Changing a minibinder against riboflavin synthase

The target is riboflavin synthase from Candidatus Magasanikbacteria.

Target sequence: MFSGIIQSIVPVSSFQKNDHGATLTLHFTDELLHDLKIGASVSVAGVCLTVVNIADNEVSFDLSNETLNLTTLGAVNIGDDVNIERSIYVGDEIGGHLLSGHVHGIATLLEKQEDGMYRFQLPEDLKKFVFEKGFIALDGVSLTVVDYDKESGAFLVAFIPETLRTTTFGNVEIGDRVHVEVDQQTRAVVETVERMMSAIA

Starting binder sequence: SELARRQKTELMALFAGTIEQMLDLQQGYQRLYDTQQAKGYLTPAEYAELRELRQAWDEFDAEFHRQAEAIKNQ

Modelled complex:
């Protein structure tokens, strides 16, 4: 379980394909590594992954073929930066909203405006789960939707300077693809109503 | 049928009210988040507000499902 507040940006050290997917290795800072154990859950660009090996500062994760197909992690290069958040413990700080680390789709950066206002394109199937003033997570960063055109699927978020400094969003370019997690409560409500509407002839 | 029409009307009203309530709760979280970003901490009173918002989320989910089930079982 995650808060959507990124603890660190870390680089990809290696990416090795195998018969069952891939092994992704990231270089963690000493602070991020503190008390990290094999079997721990970590959000990697908003994707919940399990630590399978720790050697010095090199932390490895196994990616299934499904994860490779549904996320951008299968296209990473050595040296690319990714957002990291370790799983939440008892005594949580406020950080945004509750995240599962399950990516629901991919958004594309359309426009960077001044003052940290960025516009993204939602995929068609996620449009119904997003509302102006509601929560959304991009690459594991918890954000609020500032403006939303439901017909086009274009939405605006505001990045404060601290978020741009501490996450990969300080370096994104127009056309870049980011992971989307929609708000779980919103998704549950929308899906329940849709199911009931379908059941009422 | 008249029952189906009534159920759809009630469901749409439930949906609209539920989304409005949900957005109000999310605005409360947004305010606390913005406060933490601006000053780097929350006061004990602000942490108490956070706990109330988390409790309201739990109650909101149960209440929504209760009302939706009542419409289904008309």
């Amino acid at each position: 379980m995650f808060s959507g507040i990124i603890q660190s940006i870390v680089p990809v050290s290696s990416f090795q394909k195998n018969d069952h997917g891939a092994t992704l290795t990231l270089h963690f800072t000493d602070e991020l590594l503190h008390d990290l154990k094999i079997g721990a859950s970590v959000s990697v660009a908003g994707v919940c992954l399990t630590v399978v090996n720790i050697a010095d500062n090199e932390v490895s994760f196994d990616l299934s073929n499904e994860t490779l197909n549904l996320t951008t992690l299968g296209a990473v290069n050595i040296g690319d930066d990714v957002n990291i958040e370790r799983s939440i413990y008892v005594g949580d700080e406020i950080g945004g909203h509750l995240l599962s680390g399950h990516v629901h789709g991919i958004a594309t950066l359309l426009e960077k405006q001044e003052d940290g206002m960025y516009r993204f394109q939602l995929p068609e199937d996620l449009k119904k789960f997003v509302f102006e003033k509601g929560f959304i997570a991009l690459d594991g960063v918890s954000l609020t939707v500032v403006d939303y055109d439901k017909e086009s699927g274009a939405f605006l978020v505001a990045f404060i300077p601290e978020t741009l400094r501490t996450t990969t969003f300080g370096n994104v370019e127009i056309g870049d693809r980011v992971h989307v997690e929609v708000d779980q409560q919103t998704r549950a409500v929308v899906e329940t109503v849709e199911r009931m509407m379908s059941a009422i002839a | 049928s008249e029952l189906a029409r009534r159920q759809k009307t009630e469901l749409m009203a439930l949906f609209a009210g539920t989304i409005e309530q949900m957005l109000d709760l999310q605005q409360g979280y947004q305010r606390l988040y913005d406060t933490q970003q601006a000053k780097g901490y929350l006061t004990p009173a602000e942490y108490a507000e956070l706990r109330e918002l988390r409790q309201a989320w739990d109650e909101f989910d149960a209440e929504f499902h209760r009302q939706a089930e009542a419409i289904k079982n008309q």

Every structure and binding outcome here is a prediction from a modelled interface, not a measurement.

The first candidate makes two changes, F15Y and I19Y, in helix 1 of the starting binder, our initial reference. Phe15 rests on the target's Val189, Val190 and Val193, and Ile19 on its Phe131. The modelled interaction gets much weaker. No reliable bound position emerges, perhaps because polar hydroxyl groups fit poorly against these nonpolar residues.

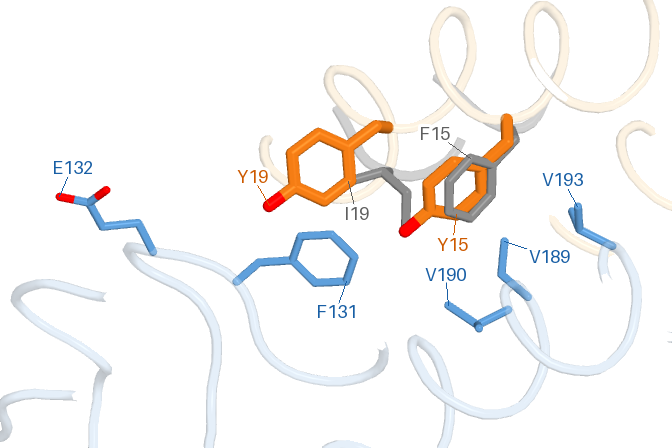
F15Y and I19Y, with old side chains in gray, new ones in orange and target residues, including Phe131, Val189 and Val193, in blue. Only one of the repeated predictions is pictured each time, with dashes for its possible hydrogen bonds; the discussion ignores those that don't recur across predictions.

The next candidate pairs Q36F in helix 1 with I71V in helix 2. Gln36 grazes the target's Ile94, while Ile71 lies against its Met196. The predicted loss is large. The binder cannot be placed with confidence, leaving it unclear whether the added ring or the shortened side chain is responsible.

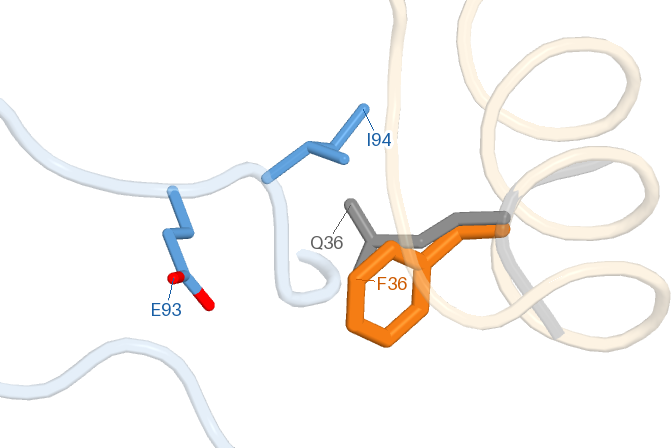
Q36F laid onto the reference pose, beside target Glu93 and Ile94.

M12Q and L32A both alter helix 1, where Met12 contacts the target's Met197 and Leu32 just reaches its Ile94. This candidate is expected to be a weaker binder. Its placement is uncertain, though both changes remove nonpolar surface, a plausible cost.

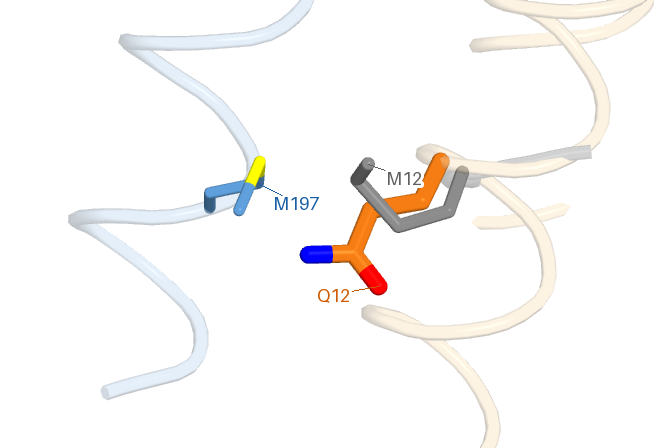
M12Q beside target Met197.

Q7V changes a single residue early in helix 1, where Gln7 leans on the target's Ile200. The result is a large predicted loss. There are no dependable new contacts to explain it, but valine is shorter and less favorable in a helix than glutamine, and either property could matter.

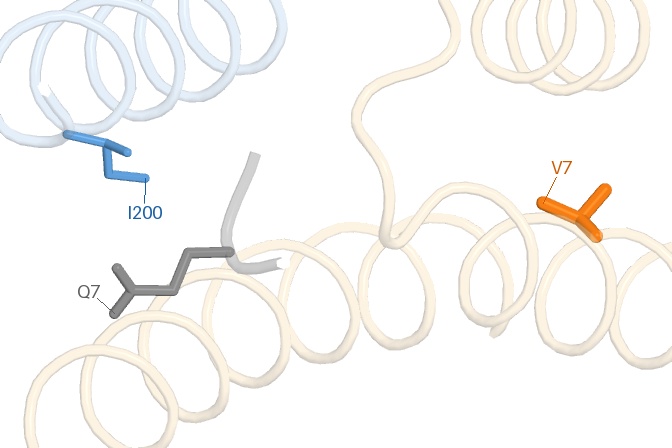
Q7V laid onto the reference pose, next to target Ile200.

Y29M replaces a helix 1 tyrosine that sits against the target's Phe135. The modelled interaction gets stronger, and this candidate becomes the reference. Met29 keeps the Phe135 contact. Elsewhere, the binder's Tyr33 gains a hydrogen bond to the backbone of target Gly96 and its Trp57 gains one to target Gln185, although its Gln30 loses one to target Thr144. A flexible nonpolar chain may let neighboring residues settle better than the rigid ring does.

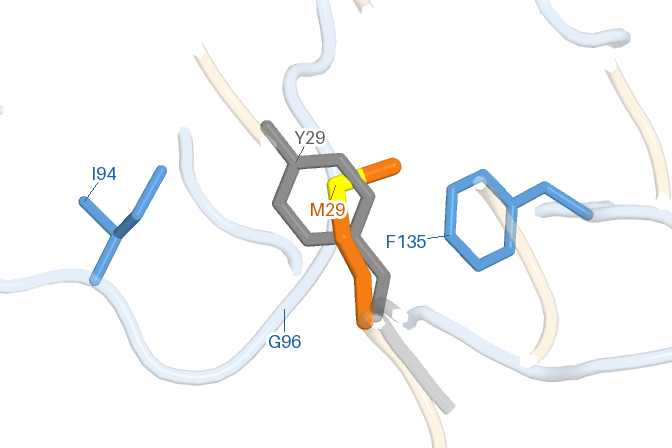
Y29M among target Ile94, Gly96 and Phe135.

Y33N and Q37H fall a turn apart on helix 1. Tyr33 covers the target's Gly95 and Gly96, bonding to the latter's backbone, and Gln37 meets target Ile160. A much weaker binder is expected. Asn33 only skims target Ile5 and Ser142, while His37 contacts target Ile5 and Glu162. The binder's Gln26 also loses its hydrogen bond to the backbone of target Phe135. Asparagine may be too small and polar here, though the histidine could contribute to the loss.

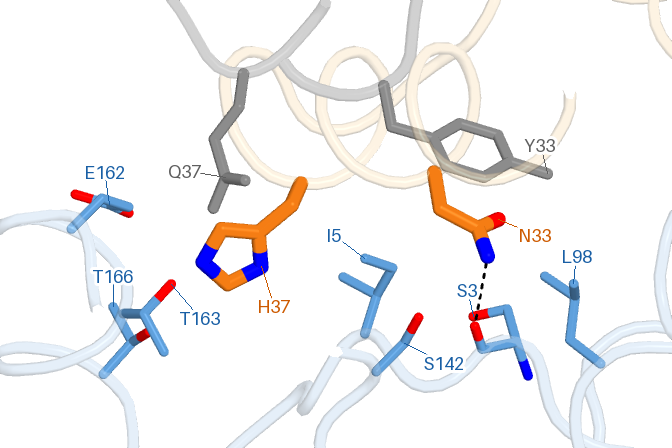
Y33N and Q37H near target Ile5, Ser142 and Glu162.

Another candidate combines Q27D in helix 1 with Y47K in helix 2. Gln27 lies along the target's Lys133, and Tyr47 along its Glu93. The modelled interaction becomes far weaker. Each change puts an opposite charge near a charged target residue, yet no trustworthy pose results. Matching charges on paper does not guarantee a salt bridge.

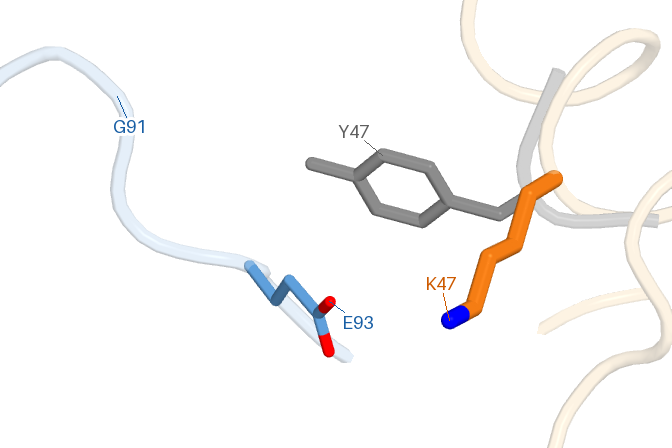
Y47K laid onto the reference pose, near target Gly91 and Glu93.

Q27D appears again, now with D61L in helix 2. In the reference, Gln27 contacts target Lys133 and Asp61 brushes target Gln185. Again the predicted loss is large. Leu61 rests on target Gln185 and Ala188, but Asp27 finds no lasting partner, and the binder's Tyr33 loses its backbone hydrogen bond to the target. Aspartate may be too short to replace Gln27, although neither candidate tests it alone.

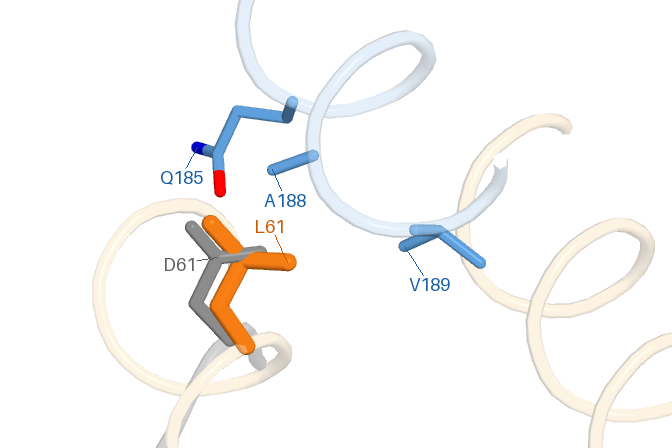
D61L beside target Gln185, Ala188 and Val189.

Y47R, on its own, exchanges the ring lying against target Glu93 for a long, positively charged side chain. This candidate is expected to bind much more weakly. The model settles on no convincing arrangement, which suggests that, in this reference, the ring's contact is worth more than a possible charge pair.

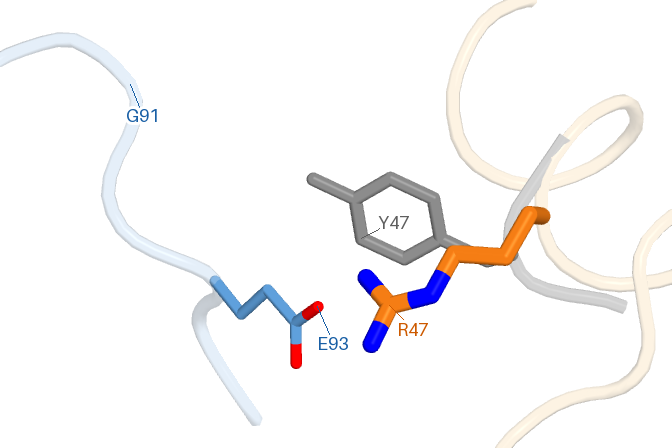
Y47R laid onto the reference pose, near target Gly91 and Glu93.

K8H and L11M return to the start of helix 1. Lys8 touches the target's Met197 and Ile200, and Leu11 nestles among its Val193, Met196 and Met197. The modelled interaction weakens. The binder adopts a different pose, with His8 hydrogen bonding to target Lys133 and Met11 meeting target Glu132 and Lys133. The original pair probably helps hold this end against the target's nonpolar helix.

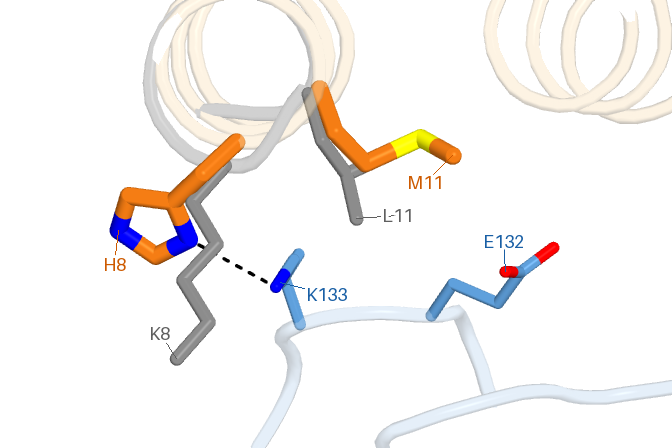
K8H and L11M near target Glu132 and Lys133, with the old binder laid onto the new pose.

Y33I and A38G come next, both in helix 1. Tyr33 still covers target Gly95 and Gly96 and bonds to the Gly96 backbone, whereas Ala38 has no consistent target partner. There is a predicted gain, and both changes enter the reference. Ile33 contacts target Ile5 and Phe135, while Gly38 lightly touches target Ile160 and Glu162. The binder's Gln30 gains a hydrogen bond to the backbone of target Ser142. Isoleucine may suit this nonpolar spot in a way asparagine does not, but its effect cannot be separated from the glycine's.

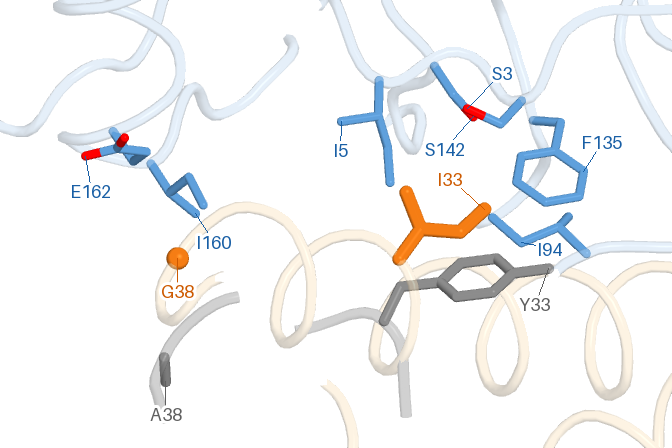
Y33I and A38G with target Ile5, Phe135, Ile160 and Glu162.

W57Y changes a helix 2 tryptophan that lies against the target's His97, Asp183 and Gln185. The modelled interaction gets much stronger, making this the new reference. Tyr57 stays against Asp183 and Gln185 and hydrogen bonds to target Asp183 and Thr186. The binder's Arg54 and Asp58 gain hydrogen bonds to target Gln185, while its Tyr47 loses close contact with target Glu93. A smaller ring tipped with a hydroxyl seems well matched to this polar patch.

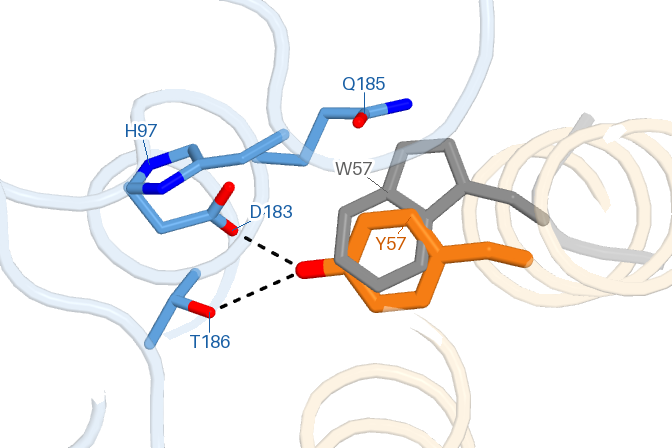
W57Y among target His97, Asp183, Gln185 and Thr186.

A4F and M29Q alter distant parts of helix 1. Ala4 scarcely reaches target Ile200 and Ala201, and Met29 sits on target Gly96 and Phe135. A large loss is predicted. Phe4 makes fuller contact with the same partners, but Gln29 keeps only Phe135, and the binder's Gln30 loses its hydrogen bonds to target Ser142. A polar amide at position 29 may unsettle this region, though Phe4 could share the blame.

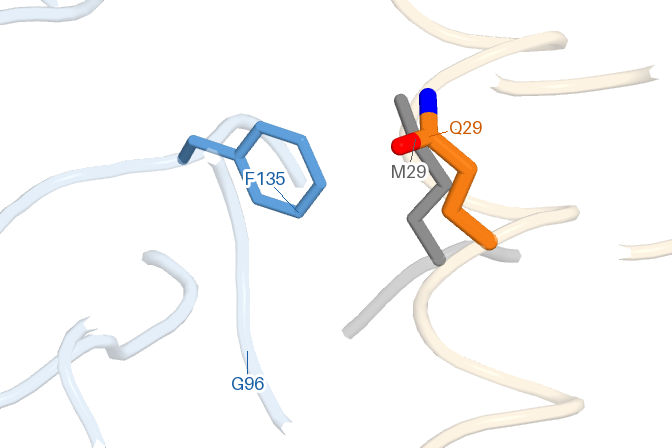
M29Q beside target Gly96 and Phe135.

Y47R is now combined with D61V, also in helix 2. In the current reference, Tyr47 only grazes target Glu93, and Asp61 touches and hydrogen bonds to target Gln185. The candidate is expected to be a stronger binder, and both changes are carried forward. Val61 keeps contact with Gln185 without the hydrogen bond, and the binder's Arg54 also loses its bond to that residue. Arg47 hardly reaches Glu93, so the contacts do not explain the gain. Arginine may be tolerated now because the tyrosine has little contact left to lose.

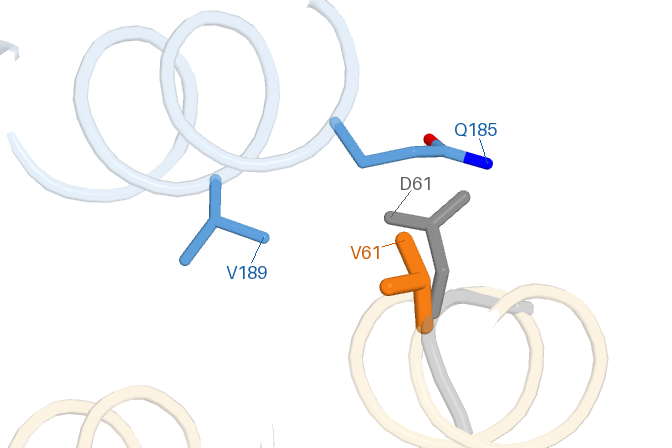
D61V beside target Gln185 and Val189.

Q26F and R54T place one change in each helix. Gln26 hydrogen bonds to the target's Asp183, Thr186 and Phe135 backbone, while Arg54 bonds to its Gly96 backbone and touches its Leu98. Predicted binding gets weaker. Phe26 contacts target His97, Gly134, Phe135 and Thr144, and Thr54 only just reaches Gly96. The ring's contacts probably fail to repay the hydrogen bonds lost at the two positions.

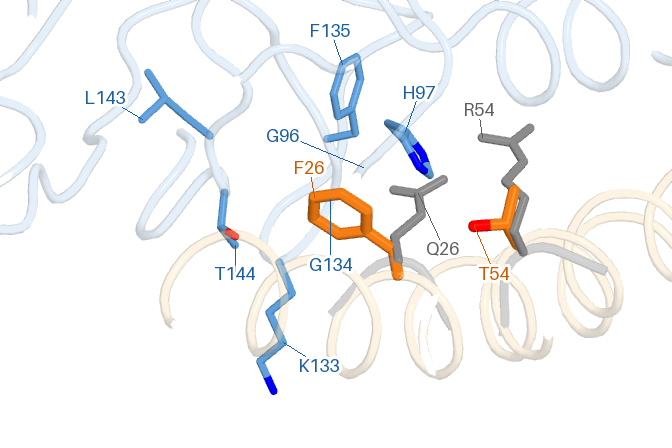
Q26F and R54T with target Gly96, His97, Phe135 and Thr144.

L50M and H65F both lie in helix 2, where Leu50 covers target Gly95 and Gly96 and His65 meets target Thr192. The modelled interaction is essentially unchanged, so the reference stays. Met50 keeps only Gly95, while Phe65 touches target Ala188 as well as Thr192. The two effects may cancel, or both may be small.

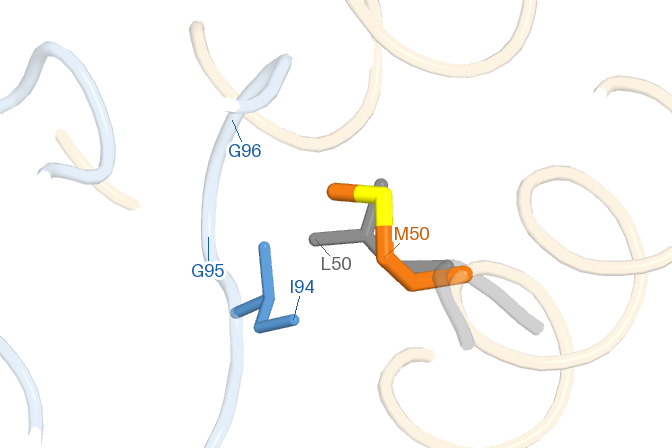
L50M beside target Ile94, Gly95 and Gly96.

The best design overall carries Y29M, Y33I, A38G, Y47R, W57Y and D61V. Its interface is confidently modelled, and it is expected to be a much stronger binder than the start.

Final binder sequence: SELARRQKTELMALFAGTIEQMLDLQQGMQRLIDTQQGKGYLTPAERAELRELRQAYDEFVAEFHRQAEAIKNQ

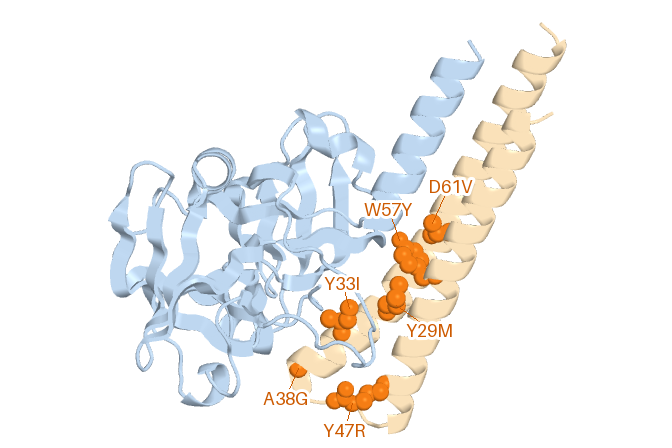
The final complex, with the target in pale blue, the binder in pale orange and side chains that differ from the start as orange spheres.

The predictions favor a binder that covers the target's helix from Val189 to Ile200 with nonpolar side chains: Leu11, Met12, Phe15, Phe64, Ala68 and Ile71, flanked by the long chains of Gln7 and Lys8. The binder's Ile19 and Leu23 likewise cover target Phe131. Around the target's Phe135, Gly96 and Ile5, the preference is for methionine at binder position 29 and isoleucine at 33, the latter tested only together with Gly38.

At the polar center, the predictions favor hydrogen bonding partners: binder Gln26 for the target's Asp183, Thr186 and Phe135 backbone, Gln30 for its Ser142, Arg54 for its Gly96 backbone, and especially Tyr57 for its Asp183. Binder Val61 and Arg47 are favored as a pair in a design that already has Tyr57.

The predictions argue against adding polar groups to the binder's nonpolar contacts, shortening its Gln7 or Gln27, and replacing Gln26 and Arg54 with side chains that lose their hydrogen bonds, although most of this evidence comes from paired changes. They also disfavor giving up a close contact merely to put an opposite charge near the target's Glu93 or Lys133.